# Shaping a minibinder against a cyanobacterial alpha/beta hydrolase

A phenylalanine on one of the target's helices anchored a greasy patch beside a beta strand, with a second helix flanking the strand's other side. The target was an alpha/beta hydrolase from Cyanophyceae, possibly a single domain of it, and the binder had 87 residues.

Target sequence: MHAPFRPISHSWVASHPDPIGVVEFIGGTMYGIVPHLSYAYFLSRLYEAGYSVIAVPAPPGFQHSAIAQGLLQERTIIRALLQYSPEFPHIWVGHSLGCKYISIVSRLEFAWEPG

Starting binder: ESVEEEELELLEKVENDENFDNDILISLSKNGKKVMFRLKGKSPYVVVNDEKAAKALKKISAKIKDEDDEESLWDLVVELIKIIFGQ

Structure prediction before any mutation:
């Protein structure tokens, strides 16, 4: 394992010492339960490219709106703990079922972002 | 405004899909910058308001169509993410 993942809040976080941005990742149903292991190649490549990585375990259940709100709260918590400014670059990445959560989160952010 | 309409259409399609096998969705929406990239199987959908970025993302997407190796596929996805962050 190349990326140094450790548990922070409800996520596995690999904080880069001089990050150029943050990737927040949500995987599929089974593989996404331990995303830092199941997606280790991909996430390590991101870390090696200079990004901090937040690998969020796939949430149980089907209350997608509540889950999406929790993901936004988790981002805020982790970014505060890592002392990243609100303007620090951030990207959502989803694989498989994770795509559905990212679509809901993106819609919420779309409604709040001025054009 | 067509970029915002395209983004909403893509999000609606993702929300209504029942099959997510090997789907990837990448989203940046911060400080007025909006980029969205979806790979459904090997079929890319690109929503971006920068013509140079759109061209670069489509070029990488063409390489993805020819890729059979899982680690090589993820390496191309990392390249997409680098382009998106550069927006």

All structures and outcomes here were computed, not measured, so real binding may differ.

Initially, the binder's first strand paired with the backbone of target W92, G94 and S96. Its first helix lay against target S103, R107 and F110, and its third covered target Y41, F42 and L46. Each design added binder mutations to the current lead, meaning the best design up to then.

## 1. F20W and D75Y

F20W with D75Y scored far below the starting binder. In the loop before the first strand, tryptophan kept the phenylalanine's contacts with target S96, L97 and K100. On the third helix, D75 had hydrogen-bonded to target Y41 and formed a salt bridge with R45, whereas tyrosine found no lasting partner. Losing that charge pair was the likelier cause.

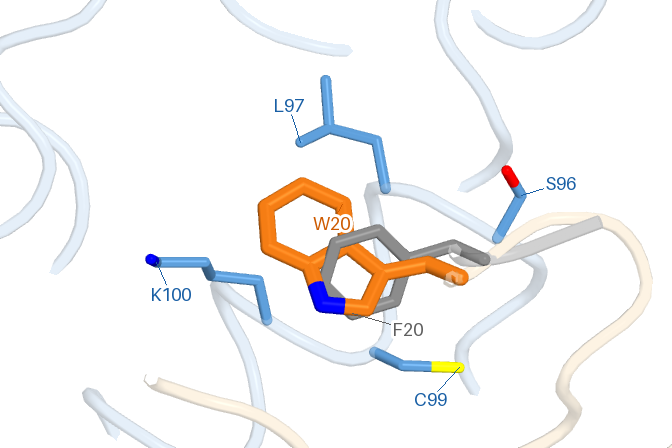
F20W near target S96, L97, C99 and K100, with the old side chain gray, the new one orange and target residues blue. Dashes in these pictures mark polar contacts in a single prediction; only those that persist from model to model count as bonds in the text.

## 2. F20M and K82Y

F20M and K82Y were predicted to be tolerated, without improving on the start. The flexible methionine stayed against target S96 and K100 and exchanged L97 for C99, suggesting that an aromatic ring was dispensable here. On the third helix, K82 had only grazed target A49 and Y51; tyrosine reached target I20.

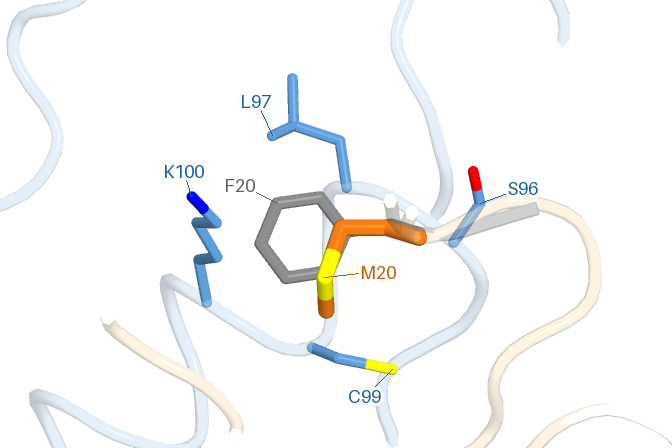
F20M beside target S96, L97, C99 and K100.

## 3. L8E, E12D and E71K

Combining L8E, E12D and E71K gave what was expected to be a stronger binder, and it became the current lead. On the first helix, position 8 traded packing on target F110 for a salt bridge with R107, while position 12 turned a faint contact with R107 into another. Together with binder E15, they set a cluster of acids around the positive arginine, a plausible source of the gain. Position 71, on the third helix, lay against target Y41 with either charge.

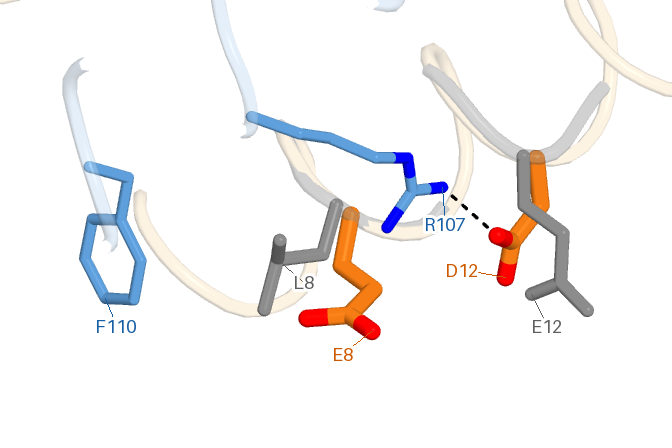
L8E and E12D with target R107 and F110.

## 4. D17Y, L28N and W74Y

D17Y, L28N and W74Y were together inferior to the current lead by the score. W74 had spanned target Y39, Y41, F42 and H95, but the smaller tyrosine held only F42. On the first strand, polar N28 gave up the leucine's packing on target I91. Loop position 17 merely brushed target K100 either way. Reduced hydrophobic coverage probably outweighed the hydrogen bonds gained elsewhere.

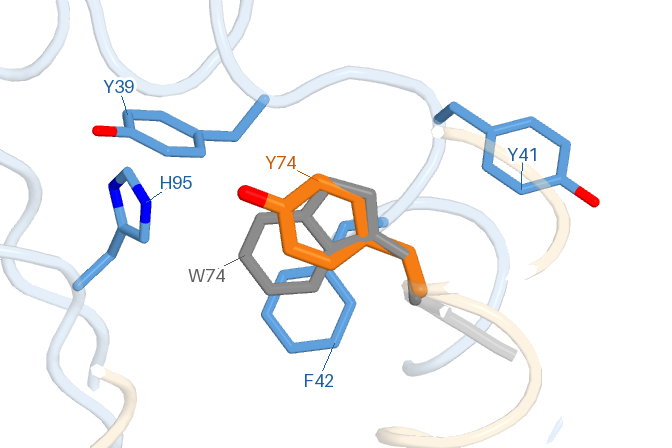
W74Y among target Y39, Y41, F42 and H95.

## 5. I24S, I26W and L28Y

The first-strand mutations I24S, I26W and L28Y were predicted to be severely damaging. Serine lost the isoleucine's light contacts around target H95, while Y28 remained on target I91. Where I26 had rested on target V93, tryptophan also reached target F25, F42 and H95. The binder shifted, however, perhaps to accommodate that bulk, so the wider reach did not signal a better fit.

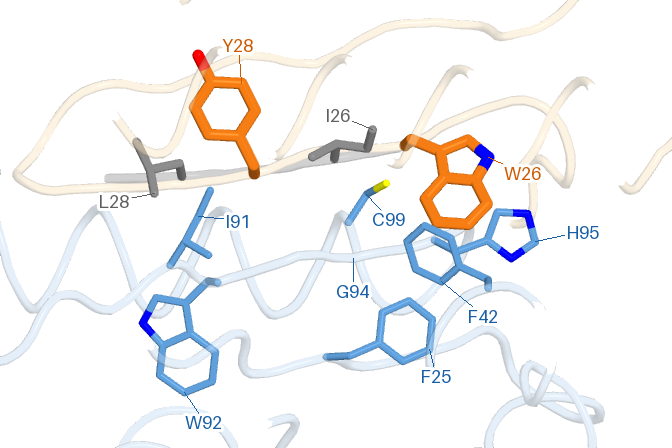
I26W and L28Y with target F25, F42, I91, W92, G94, H95 and C99, the old binder overlaid on the new pose.

## 6. I26F, K30R and I84L

The design carrying I26F, K30R and I84L scored below the current lead. F26 still met target V93, and L84 on the third helix still met target I91. At the end of the first strand, position 30 moved from target E87 to P89. These contacts did not clearly explain the decline, though the beta-branched isoleucines may have fitted more snugly.

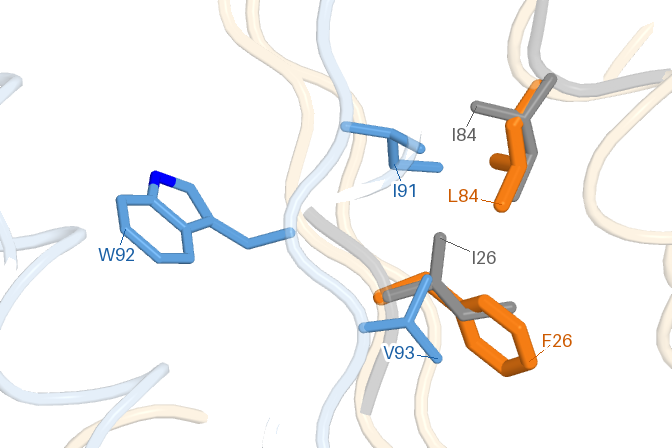
I26F and I84L against target I91, W92 and V93.

## 7. L11R and K34Y

With L11R and K34Y, the design was expected to be a much weaker binder. L11 had nestled against target S103, S106 and R107; arginine scarcely reached R107, whose like charge may have repelled it. On the second strand, position 34 lost its packing on target F110 and only skimmed S106. Either loss could have mattered.

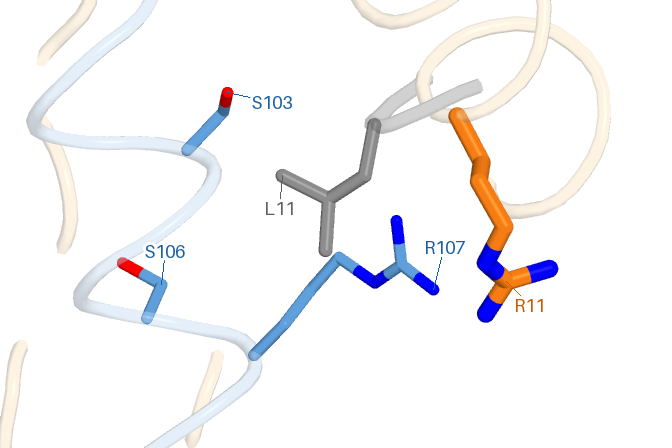
L11R near target S103, S106 and R107.

## 8. L11E, F20Q and K71V

L11E, F20Q and K71V scored far below the current lead. Glutamate kept none of the leucine's contacts, and Q20 retained only a trace of contact with target S96. V71 stayed on target Y41. The binder moved, and its E8 and D12 lost their salt bridges to target R107. With both charges faring badly at position 11, albeit alongside other mutations, hydrophobic packing seemed to be its role.

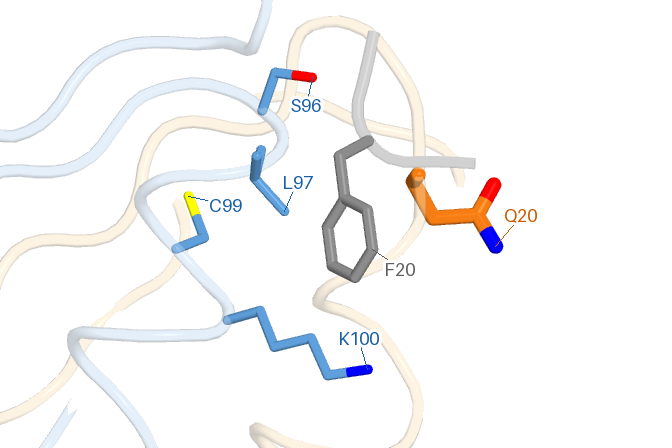
F20Q beside target S96, L97, C99 and K100.

## 9. F20N, D23K and V77M

The combination of F20N, D23K and V77M was far inferior by the score. Small, polar N20 let go of target S96, L97 and K100. At the start of the first strand, D23 had paired backbone to backbone with target S96; K23 bonded to H95 instead. M77, like the valine, touched target F42 from the third helix. The binder was displaced, possibly because both the loop and the strand's end had lost their footing.

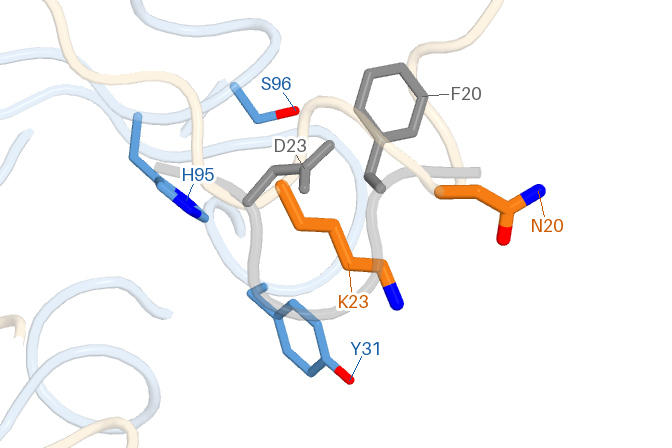
F20N and D23K with target Y31, H95 and S96, the old binder overlaid on the new pose.

## 10. N22G and K71E

N22G and K71E scored level with the current lead, which was kept. Loop residue N22 had hardly engaged target H95 and S96, and glycine made a backbone hydrogen bond to S96. Restoring E71 preserved the packing on target Y41. This hinted that the gain in design 3 had come from the first-helix acids.

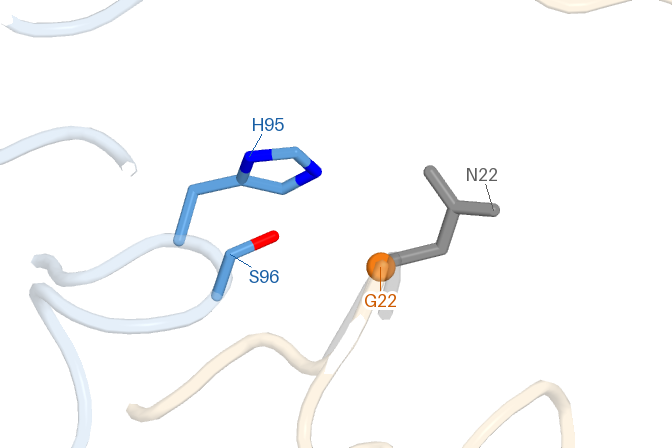
N22G next to target H95 and S96.

## 11. E15P and K34M

E15P plus K34M was predicted to be highly damaging. E15 had made a backbone hydrogen bond to target K100 and a salt bridge with R107. Proline made neither, and the salt bridges from binder E8 and D12 vanished too. Proline lacks a backbone NH and may have distorted the first helix. Meanwhile, position 34 moved from target F110 to S106.

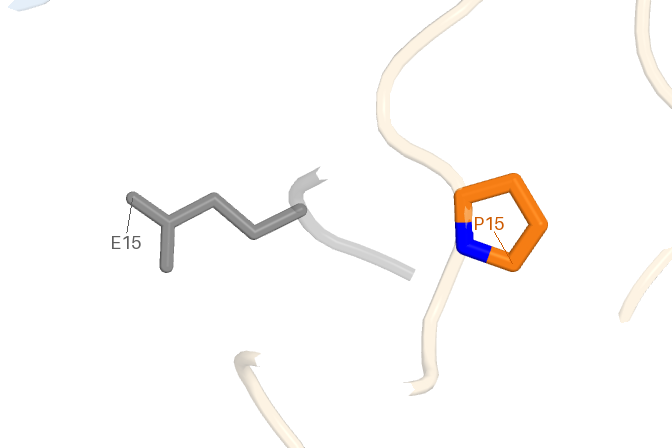
E15P, with the old binder overlaid on the new pose and no target residue close enough to draw.

## 12. L25D and K34R

L25D and K34R produced what was expected to be a far weaker binder. L25 had both paired with the backbone of target G94 and packed against C99, I102 and S103. Aspartate did neither, and the binder shifted. Burying a charge is costly, and aspartate is a poor strand former, which probably explained much of the drop. R34 left target F110 for S103 and S106.

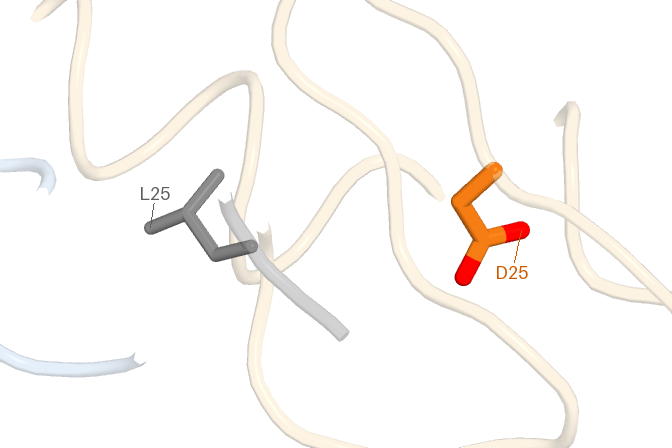
L25D, with the old binder overlaid on the new pose and no target residue within drawing range.

## 13. F20P and M36L

F20P and M36L were predicted to be advantageous, and this design became the current lead. Proline kept contact with target S96 and K100 while releasing L97, and its rigid ring may have steadied the loop. On the second strand, M36 had just skimmed target S106, whereas leucine packed against F110. Binder V14 and D17 also gained backbone hydrogen bonds to target K100. Neither mutation was tested alone.

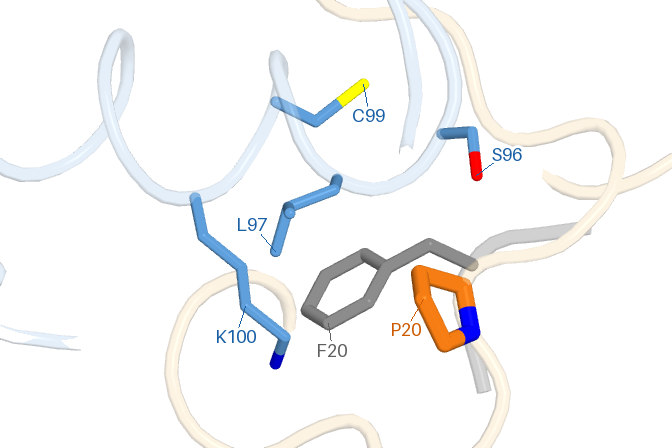
F20P beside target S96, L97, C99 and K100.

## 14. D23N and L28F

D23N with L28F was predicted to be tolerated, leaving the current lead in place. Asparagine, close to aspartate in shape, preserved the backbone pairing with target S96 but lost the packing on C99. F28 covered target I91 as leucine had. Binder V14 and E15 lost their hydrogen bonds to target K100 with no evident net cost.

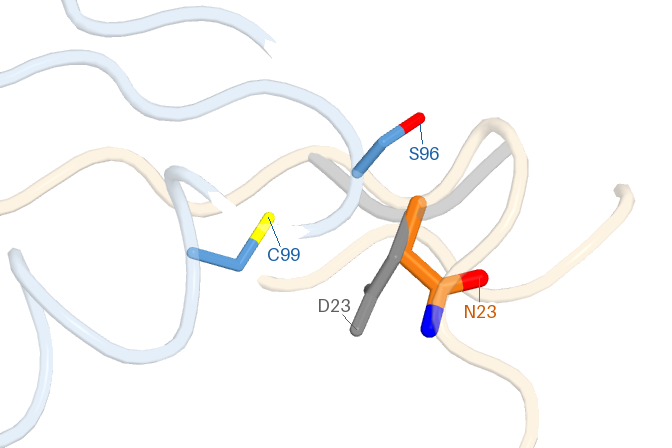
D23N near target S96 and C99.

## 15. D21E and D23N

D21E with D23N scored far below the current lead. In the loop, D21 had only grazed target S96, while glutamate made a backbone hydrogen bond to H95. N23 behaved as in design 14, so suspicion fell on D21E. Binder E7 also left target F110, but the contacts offered no clear reason for so large a drop.

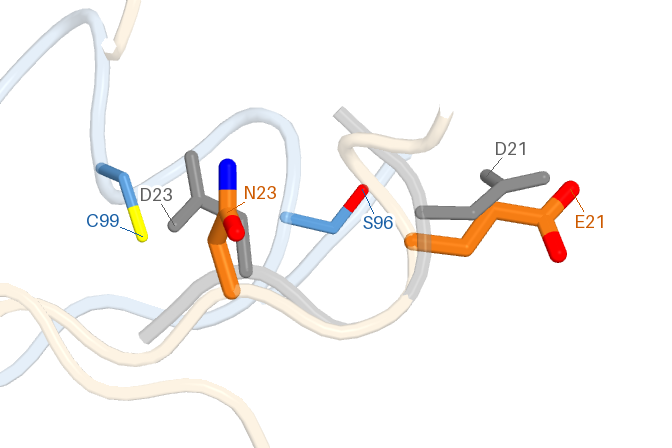
D21E and D23N with target S96 and C99.

## 16. D23Q and D75S

By the score, D23Q and D75S were far inferior. Glutamine retained the aspartate's contacts with target S96 and C99. Serine hydrogen-bonded to target Y41 and R45 but, being neutral, could not form the salt bridge. Some packing elsewhere was also lost. As in design 1, the result suggested that position 75 needed its negative charge.

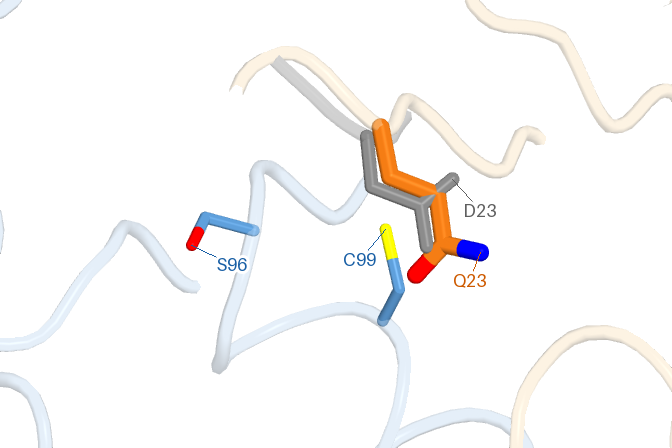
D23Q near target S96 and C99.

## 17. N22G, L28F and K34I

The design with N22G, L28F and K34I was expected to be a much weaker binder. G22 again bonded to target S96, and F28 again covered target I91. In the current lead, K34 packed on target F110 and E113 and hydrogen-bonded to their backbones; isoleucine kept only the F110 packing. Because the other mutations had appeared in tolerated designs, losing the lysine's amine was the likeliest cause.

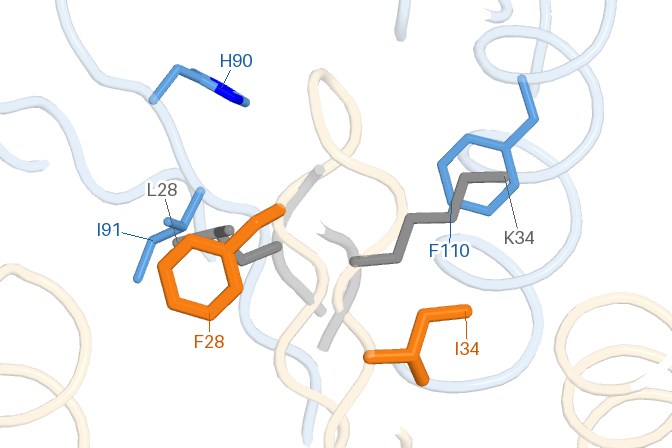
K34I and L28F with target H90, I91 and F110, the old binder overlaid on the new pose.

## What the target wants from a binder

Design 13 was the best overall, carrying L8E, E12D, F20P, M36L and E71K. It scored far above the start, with a confidently predicted interface.

Final binder: ESVEEEEEELLDKVENDENPDNDILISLSKNGKKVLFRLKGKSPYVVVNDEKAAKALKKISAKIKDEDDEKSLWDLVVELIKIIFGQ

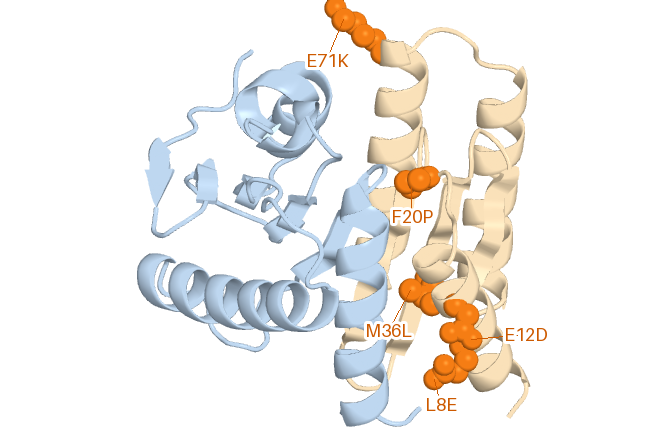
The final complex, with the target pale blue, the binder pale orange and side chains changed from the start as orange spheres.

Although mutations were always tested in groups, the predictions favored a hydrophobic core bordered by matched charges. Binder L25 and I26 suited the strand pairing along target W92 to S96, L11 fitted the flanking helix, and W74 covered the aromatic patch around target F42. Binder V78, I81 and F85 extended that surface but were never varied.

At the edges, the predictions favored acids at binder positions 8, 12 and 15 facing target R107, and aspartate at 75 facing target R45. They also favored proline at 20, leucine at 36 and lysine at 34 near target F110, while position 71 accepted either charge.

The changes to avoid, by these predictions, were charges at 11 or 25, proline at 15, polar amides at 20, lengthening D21, aromatic bulk at 26, shrinking W74, and replacing K34 or D75.